The starting design was a 79-residue minibinder that lay with its first helix across a mostly helical face of its target, a Crp/Fnr family transcriptional regulator from Chloroflexus.

Target sequence: MNSDTLSHSRLLTGLASNDIAVIMRFAETIQVKRDTQLFADGDPATHLYLIVTGQIRLYKLTPTGRQSVFRIAEAHEVIGLSAIVSESRYTLYAQSISAGHMLAWPTLMFQSLMQQFPQLQRNAMQLLSEYREDLQDQLLEMATNDVEIRLAKALVRWMKRHCDMACPAPLTIPLLQRDLADLIGASPYTISRLLHQWQEEGLVQVQHGRLIVSDRQQLFAKAEVL

Starting design: ERLRLRDEGSEQFYNVNSDLLKRYLEKYFPRDRDYDDREIREFVREYIEDLRRRGRDARPNEDFLREMVRRFLERRRRR

All structures and binding outcomes described here were predicted by computer, and none was measured.

On that helix, binder Phe13, Val16, Asn17 and Leu20 gathered around target Phe26. Val16 also reached target Leu113 and Gln116, and Leu20 reached target Leu108, Met109 and Ser112. Binder Asp19 and Arg23 hydrogen-bonded to target Ser112 and Gln115, respectively. A binder loop carrying Asp57, Ala58 and Pro60 lay against target Arg25.

## Design 1: Arg38Glu

Arg38Glu came out ahead of the starting design in the prediction and was carried forward. Neither side chain made a lasting target contact from this site on the binder's second helix, although binder Phe13 gained a contact with target Val22. The charge reversal may have acted indirectly, but the contacts did not show how.

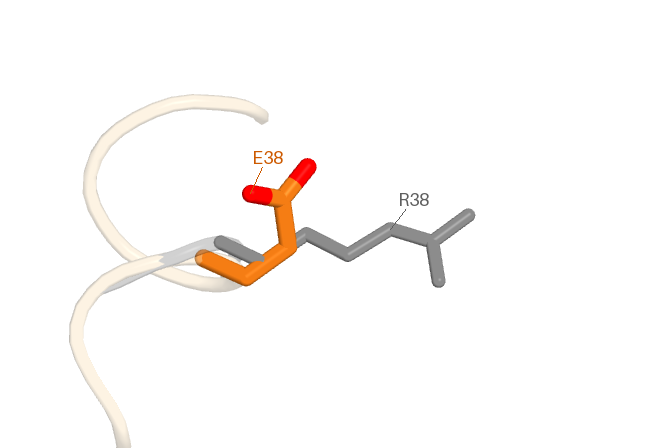
Arg38Glu, with the old side chain gray and the new one orange; target residues, blue in the close-ups, were too distant to be drawn here. Each close-up shows one of several predicted models, with close polar atoms joined by dashes; the text goes by what most predictions agree on, which may be fewer bonds.

## Design 2: Val16Thr/Asn17Ser/Leu20Ala/Arg23His

Val16Thr/Asn17Ser/Leu20Ala/Arg23His fell far behind the best design so far, and the binder could not be placed reliably. The original residues had covered target Phe26 and the helix running from Leu108 to Gln116. Smaller or more polar replacements probably removed too much of that packing, though no single mutation could be blamed.

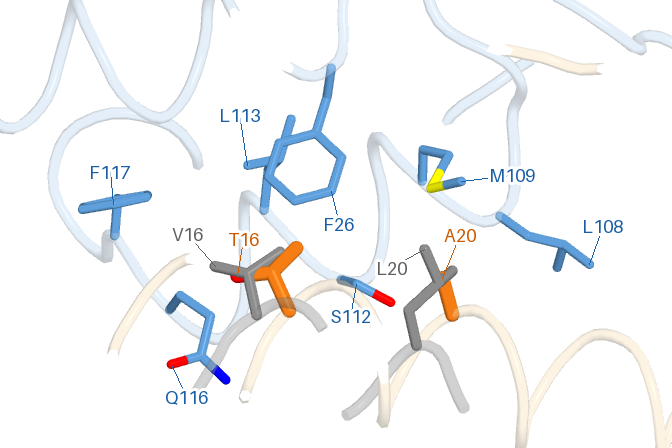
Val16Thr and Leu20Ala, shown with target residues including Phe26, Leu108, Met109 and Leu113.

## Design 3: Asp7Pro

With Asp7Pro, the design came out far behind in the prediction. Binder Asp7 had no persistent contact with the target, yet the mutant had no dependable binding position. Proline lacks the backbone hydrogen needed for helical bonding, so it may have distorted the first helix.

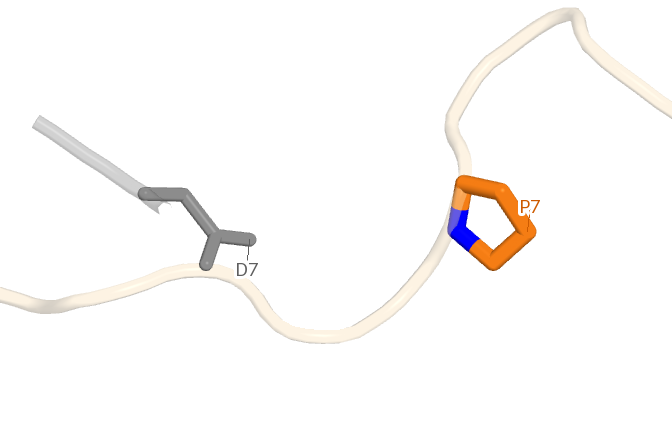
Asp7Pro laid onto the earlier design's pose, with no target residue near enough to draw.

## Design 4: Leu20Thr

Leu20Thr trailed the best design so far by a wide margin. Binder Leu20 had bridged target Phe26, Leu108, Met109 and Ser112, and with threonine the arrangement of the complex became uncertain. The shorter, more polar residue presumably covered too little of this patch, at least with the rest of the binder as it then stood.

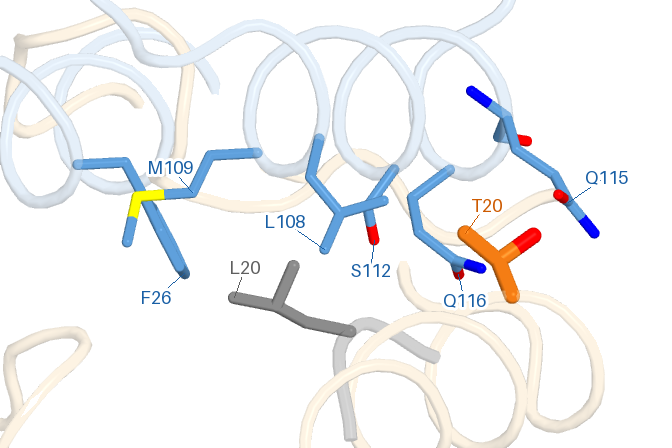
Leu20Thr superimposed on the earlier pose, near target Phe26, Leu108, Met109 and Ser112.

## Design 5: Glu62Asp

The prediction put Glu62Asp far behind. From the binder's third helix, Glu62 had rested against target Pro106, whereas aspartate only grazed target Met109. Since the charge was unchanged, shorter reach or aspartate's weaker preference for helices was a likelier cause.

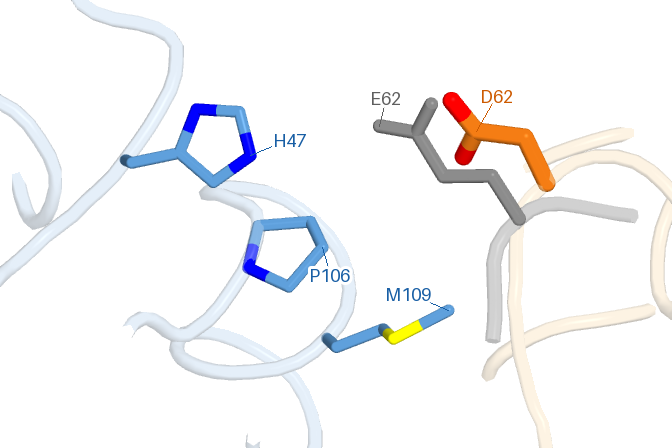
Glu62Asp beside target His47, Pro106 and Met109.

## Design 6: Gln12Lys

Gln12Lys also finished far behind the best design so far. Gln12, on the binder's first helix, had lain against target Phe117, and the mutant found no convincing placement. A positive charge may have suited this spot less well than a neutral amide.

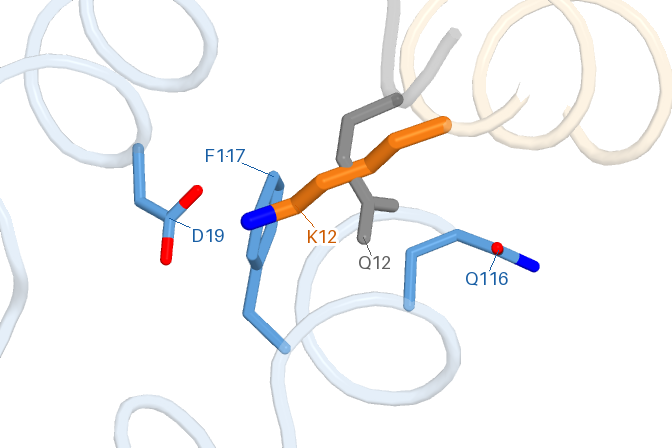
Gln12Lys laid onto the earlier pose, with target Asp19, Gln116 and Phe117.

## Design 7: Asn15Ile

Asn15Ile left the design far behind in the prediction. Binder Asn15 had only brushed target Gln116, but with a branched, nonpolar isoleucine there, the complex could not be modelled reliably. So light a contact did not explain so large a loss.

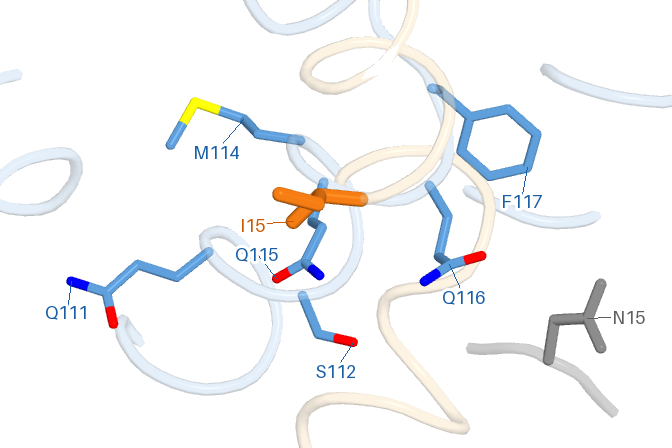
Asn15Ile superimposed on the earlier pose, near target Ser112, Gln115, Gln116 and Phe117.

## Design 8: Gln12His/Phe13Asp/Val16Met/Arg23Tyr

The combination Gln12His/Phe13Asp/Val16Met/Arg23Tyr came out far behind, with no trustworthy position on the target. Binder Phe13 had covered target Val22, Arg25 and Phe26, a role poorly suited to a small, charged aspartate. The other mutations replaced residues that had met target Phe117, Leu113 and Gln115, so any of them could have contributed.

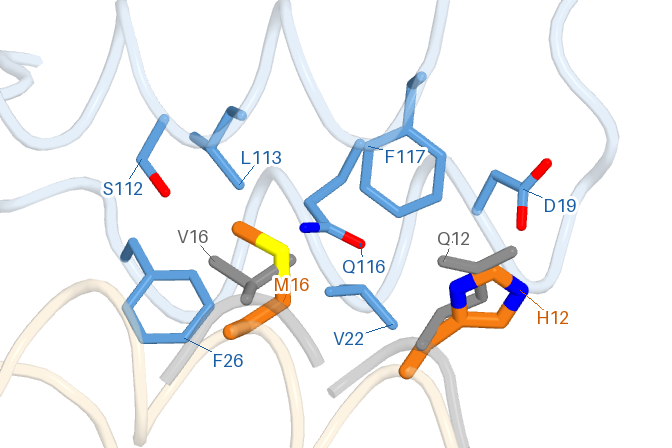
Val16Met and Gln12His, with target residues including Phe26, Leu113, Gln116 and Phe117.

## Design 9: Arg23Lys/Pro60Leu/Asn61Asp/Glu62Gln

Arg23Lys/Pro60Leu/Asn61Asp/Glu62Gln lagged far behind the best design so far, although many contacts survived. Binder Lys23 kept the hydrogen bond to target Gln115 but lost target Leu108, and binder Asp61 no longer brushed target Glu28. Binder Leu60 and Gln62 kept their predecessors' partners. The backbone hydrogen bond between binder Ala58 and target Arg25 disappeared, suggesting a shifted loop, but the mutations' effects could not be separated.

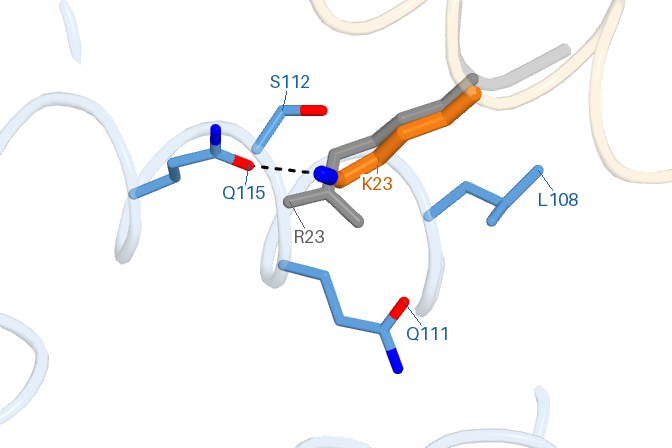
Arg23Lys beside target Leu108, Gln111, Ser112 and Gln115.

## Design 10: Asp19Asn

Asp19Asn moved ahead in the prediction and joined Arg38Glu in the best design so far. Binder Asp19 had engaged only target Ser112. Asparagine hydrogen-bonded to the backbone of that serine and also to target Gln115, plausibly because its amide can donate hydrogen bonds as well as accept them. New hydrogen bonds also linked binder Gln12 to target Gln116, and the backbone of binder Leu20 to target Ser112.

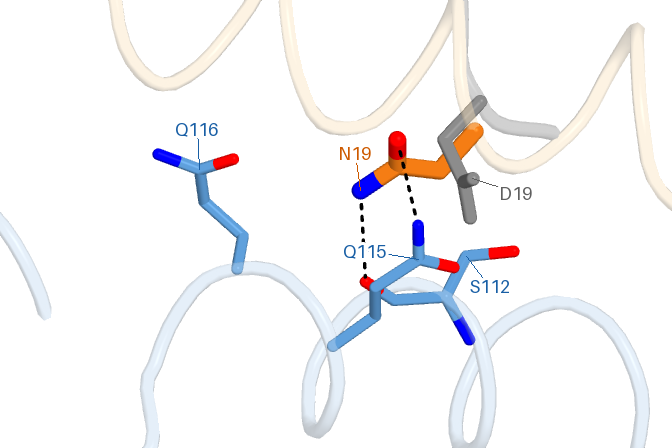
Asp19Asn with target Ser112, Gln115 and Gln116.

## Design 11: Gly9Val

Gly9Val came out behind the new best design. Neither residue was in steady contact with the target, but further along the first helix, binder Asn19 lost its hydrogen bonds to target Ser112 and Gln115, while binder Val16 gained a backbone bond to that serine. The added bulk may have nudged the helix.

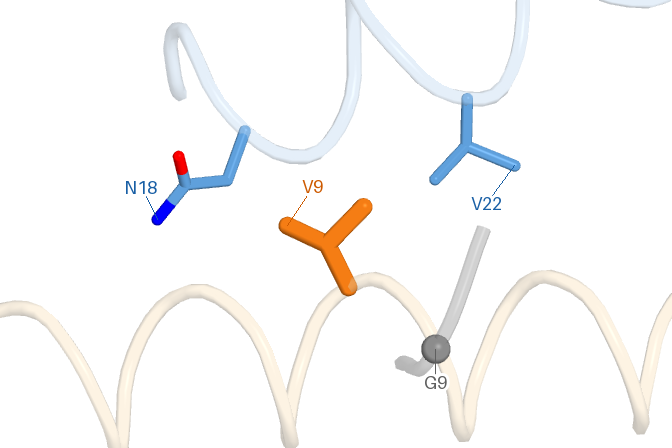
Gly9Val, with the old binder laid onto the new pose, near target Asn18 and Val22.

## Design 12: Asn17Leu

Asn17Leu finished about level in the prediction and was not kept. Both side chains lay against target Phe26, so a more hydrophobic partner for that ring brought no net gain. Binder Asn19 lost the same hydrogen bonds as in design 11, which suggested that their loss alone did not explain that earlier setback.

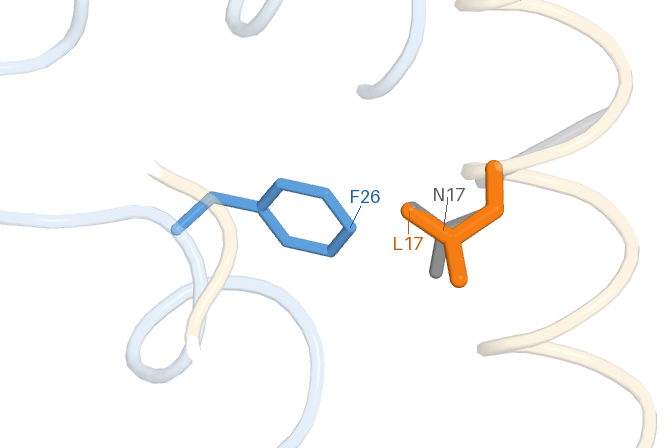
Asn17Leu next to target Phe26.

## Design 13: Pro60Phe

Pro60Phe dropped far behind the best design so far. Phenylalanine still met target Arg25 and Phe26, but contacts along the first helix were rearranged, and binder Gln12 and Asn19 lost hydrogen bonds to target Gln116 and Ser112, respectively. Proline's compact, rigid ring may have shaped the loop, a reading consistent with the leucine in design 9.

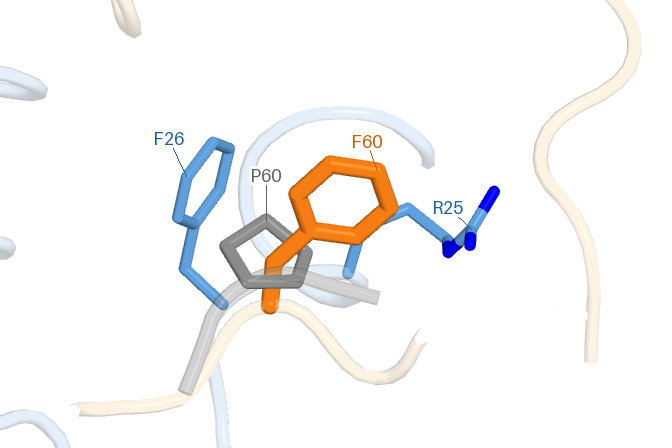
Pro60Phe beside target Arg25 and Phe26.

## Design 14: Glu62Val

The prediction placed Glu62Val behind. In this background, binder Glu62 only grazed target Met109, and valine did the same. Binder Asn19 lost its hold on target Ser112, but the contacts at the mutated site offered no clear explanation.

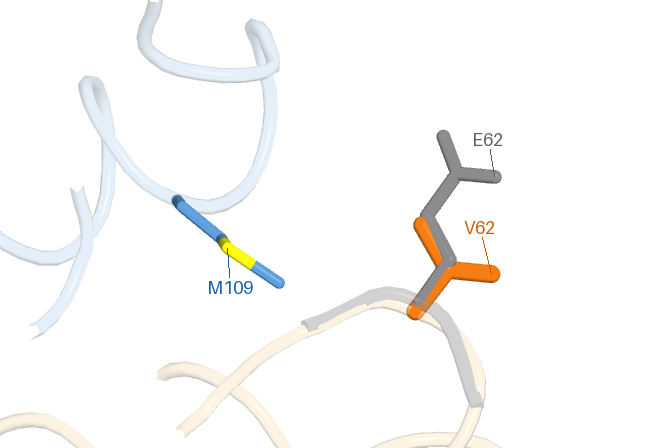
Glu62Val near target Met109.

## Design 15: Asn17Leu/Leu20Thr/Leu65Ile/Arg78Tyr

Asn17Leu/Leu20Thr/Leu65Ile/Arg78Tyr came out ahead in the prediction, and all four mutations were kept. Binder Thr20 gave up target Leu108 but stayed against Met109 and added a side-chain hydrogen bond to Ser112. From the third helix, binder Ile65 reached target Met109, where leucine had made no lasting contact. Binder Leu17 lay against target Phe26, and binder Tyr78 had no steady partner on the target.

Elsewhere, binder Arg23 gained contacts with target Leu108 and Ser112, and binder Gln12 moved its hydrogen bond from target Gln116 to target Asp19. Alone, Asn17Leu had been neutral, and Leu20Thr had fallen far behind before Asp19Asn was present. Binder Ile65 and Arg23 may have supplied the packing that threonine lacked, but no design isolated the source of the gain.

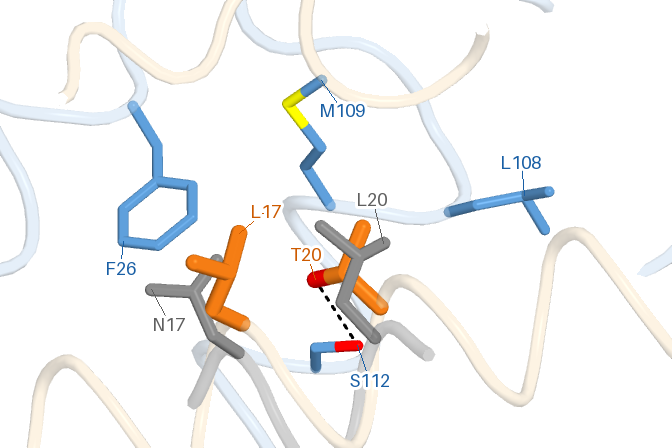
Leu20Thr and Asn17Leu with target Phe26, Leu108, Met109 and Ser112.

## The resulting design

Design 15 was the best overall. It carried Asn17Leu/Asp19Asn/Leu20Thr/Arg38Glu/Leu65Ile/Arg78Tyr and came out far ahead of the start, with a confidently predicted interface.

Final sequence: ERLRLRDEGSEQFYNVLSNTLKRYLEKYFPRDRDYDDEEIREFVREYIEDLRRRGRDARPNEDFIREMVRRFLERRRYR

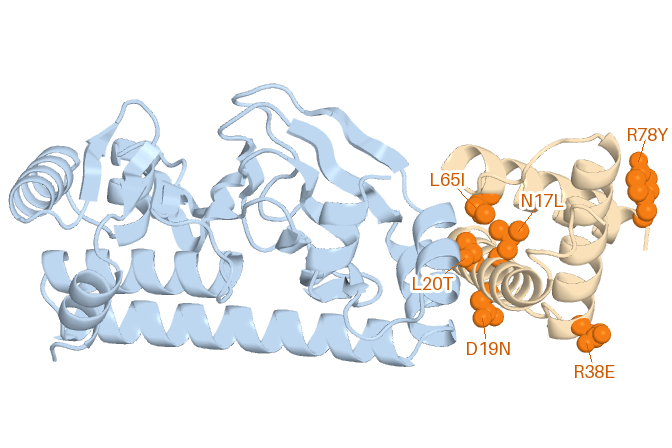
The whole final complex, with the target pale blue, the binder pale orange and the side chains that differ from the start as orange spheres.

The predictions favored a binder helix that covered target Phe26 and Leu113 with nonpolar side chains at positions 13 and 16, here phenylalanine and valine, while position 17 accepted asparagine or leucine. Target Met109 was served by binder Leu20, or by Thr20 accompanied by Ile65 and the other final mutations. Around this core, they favored glutamine at binder position 12 and arginine at 23, long enough to lie on target Leu108 and hydrogen-bond to Gln111, Ser112 and Gln115. Binder Asn19 and Glu38 were also preferred, though neither held a steady contact in the final complex.

Beyond that helix, the predictions favored binder Pro60 against target Arg25 and Phe26, the Ala58 backbone bonded to that arginine, and binder Glu62 near target Pro106. In the binder, they disfavored proline at 7, valine at 9, lysine at 12, isoleucine at 15, a bulky residue at 60, aspartate or valine at 62, and any trimming of the nonpolar core without compensating contacts.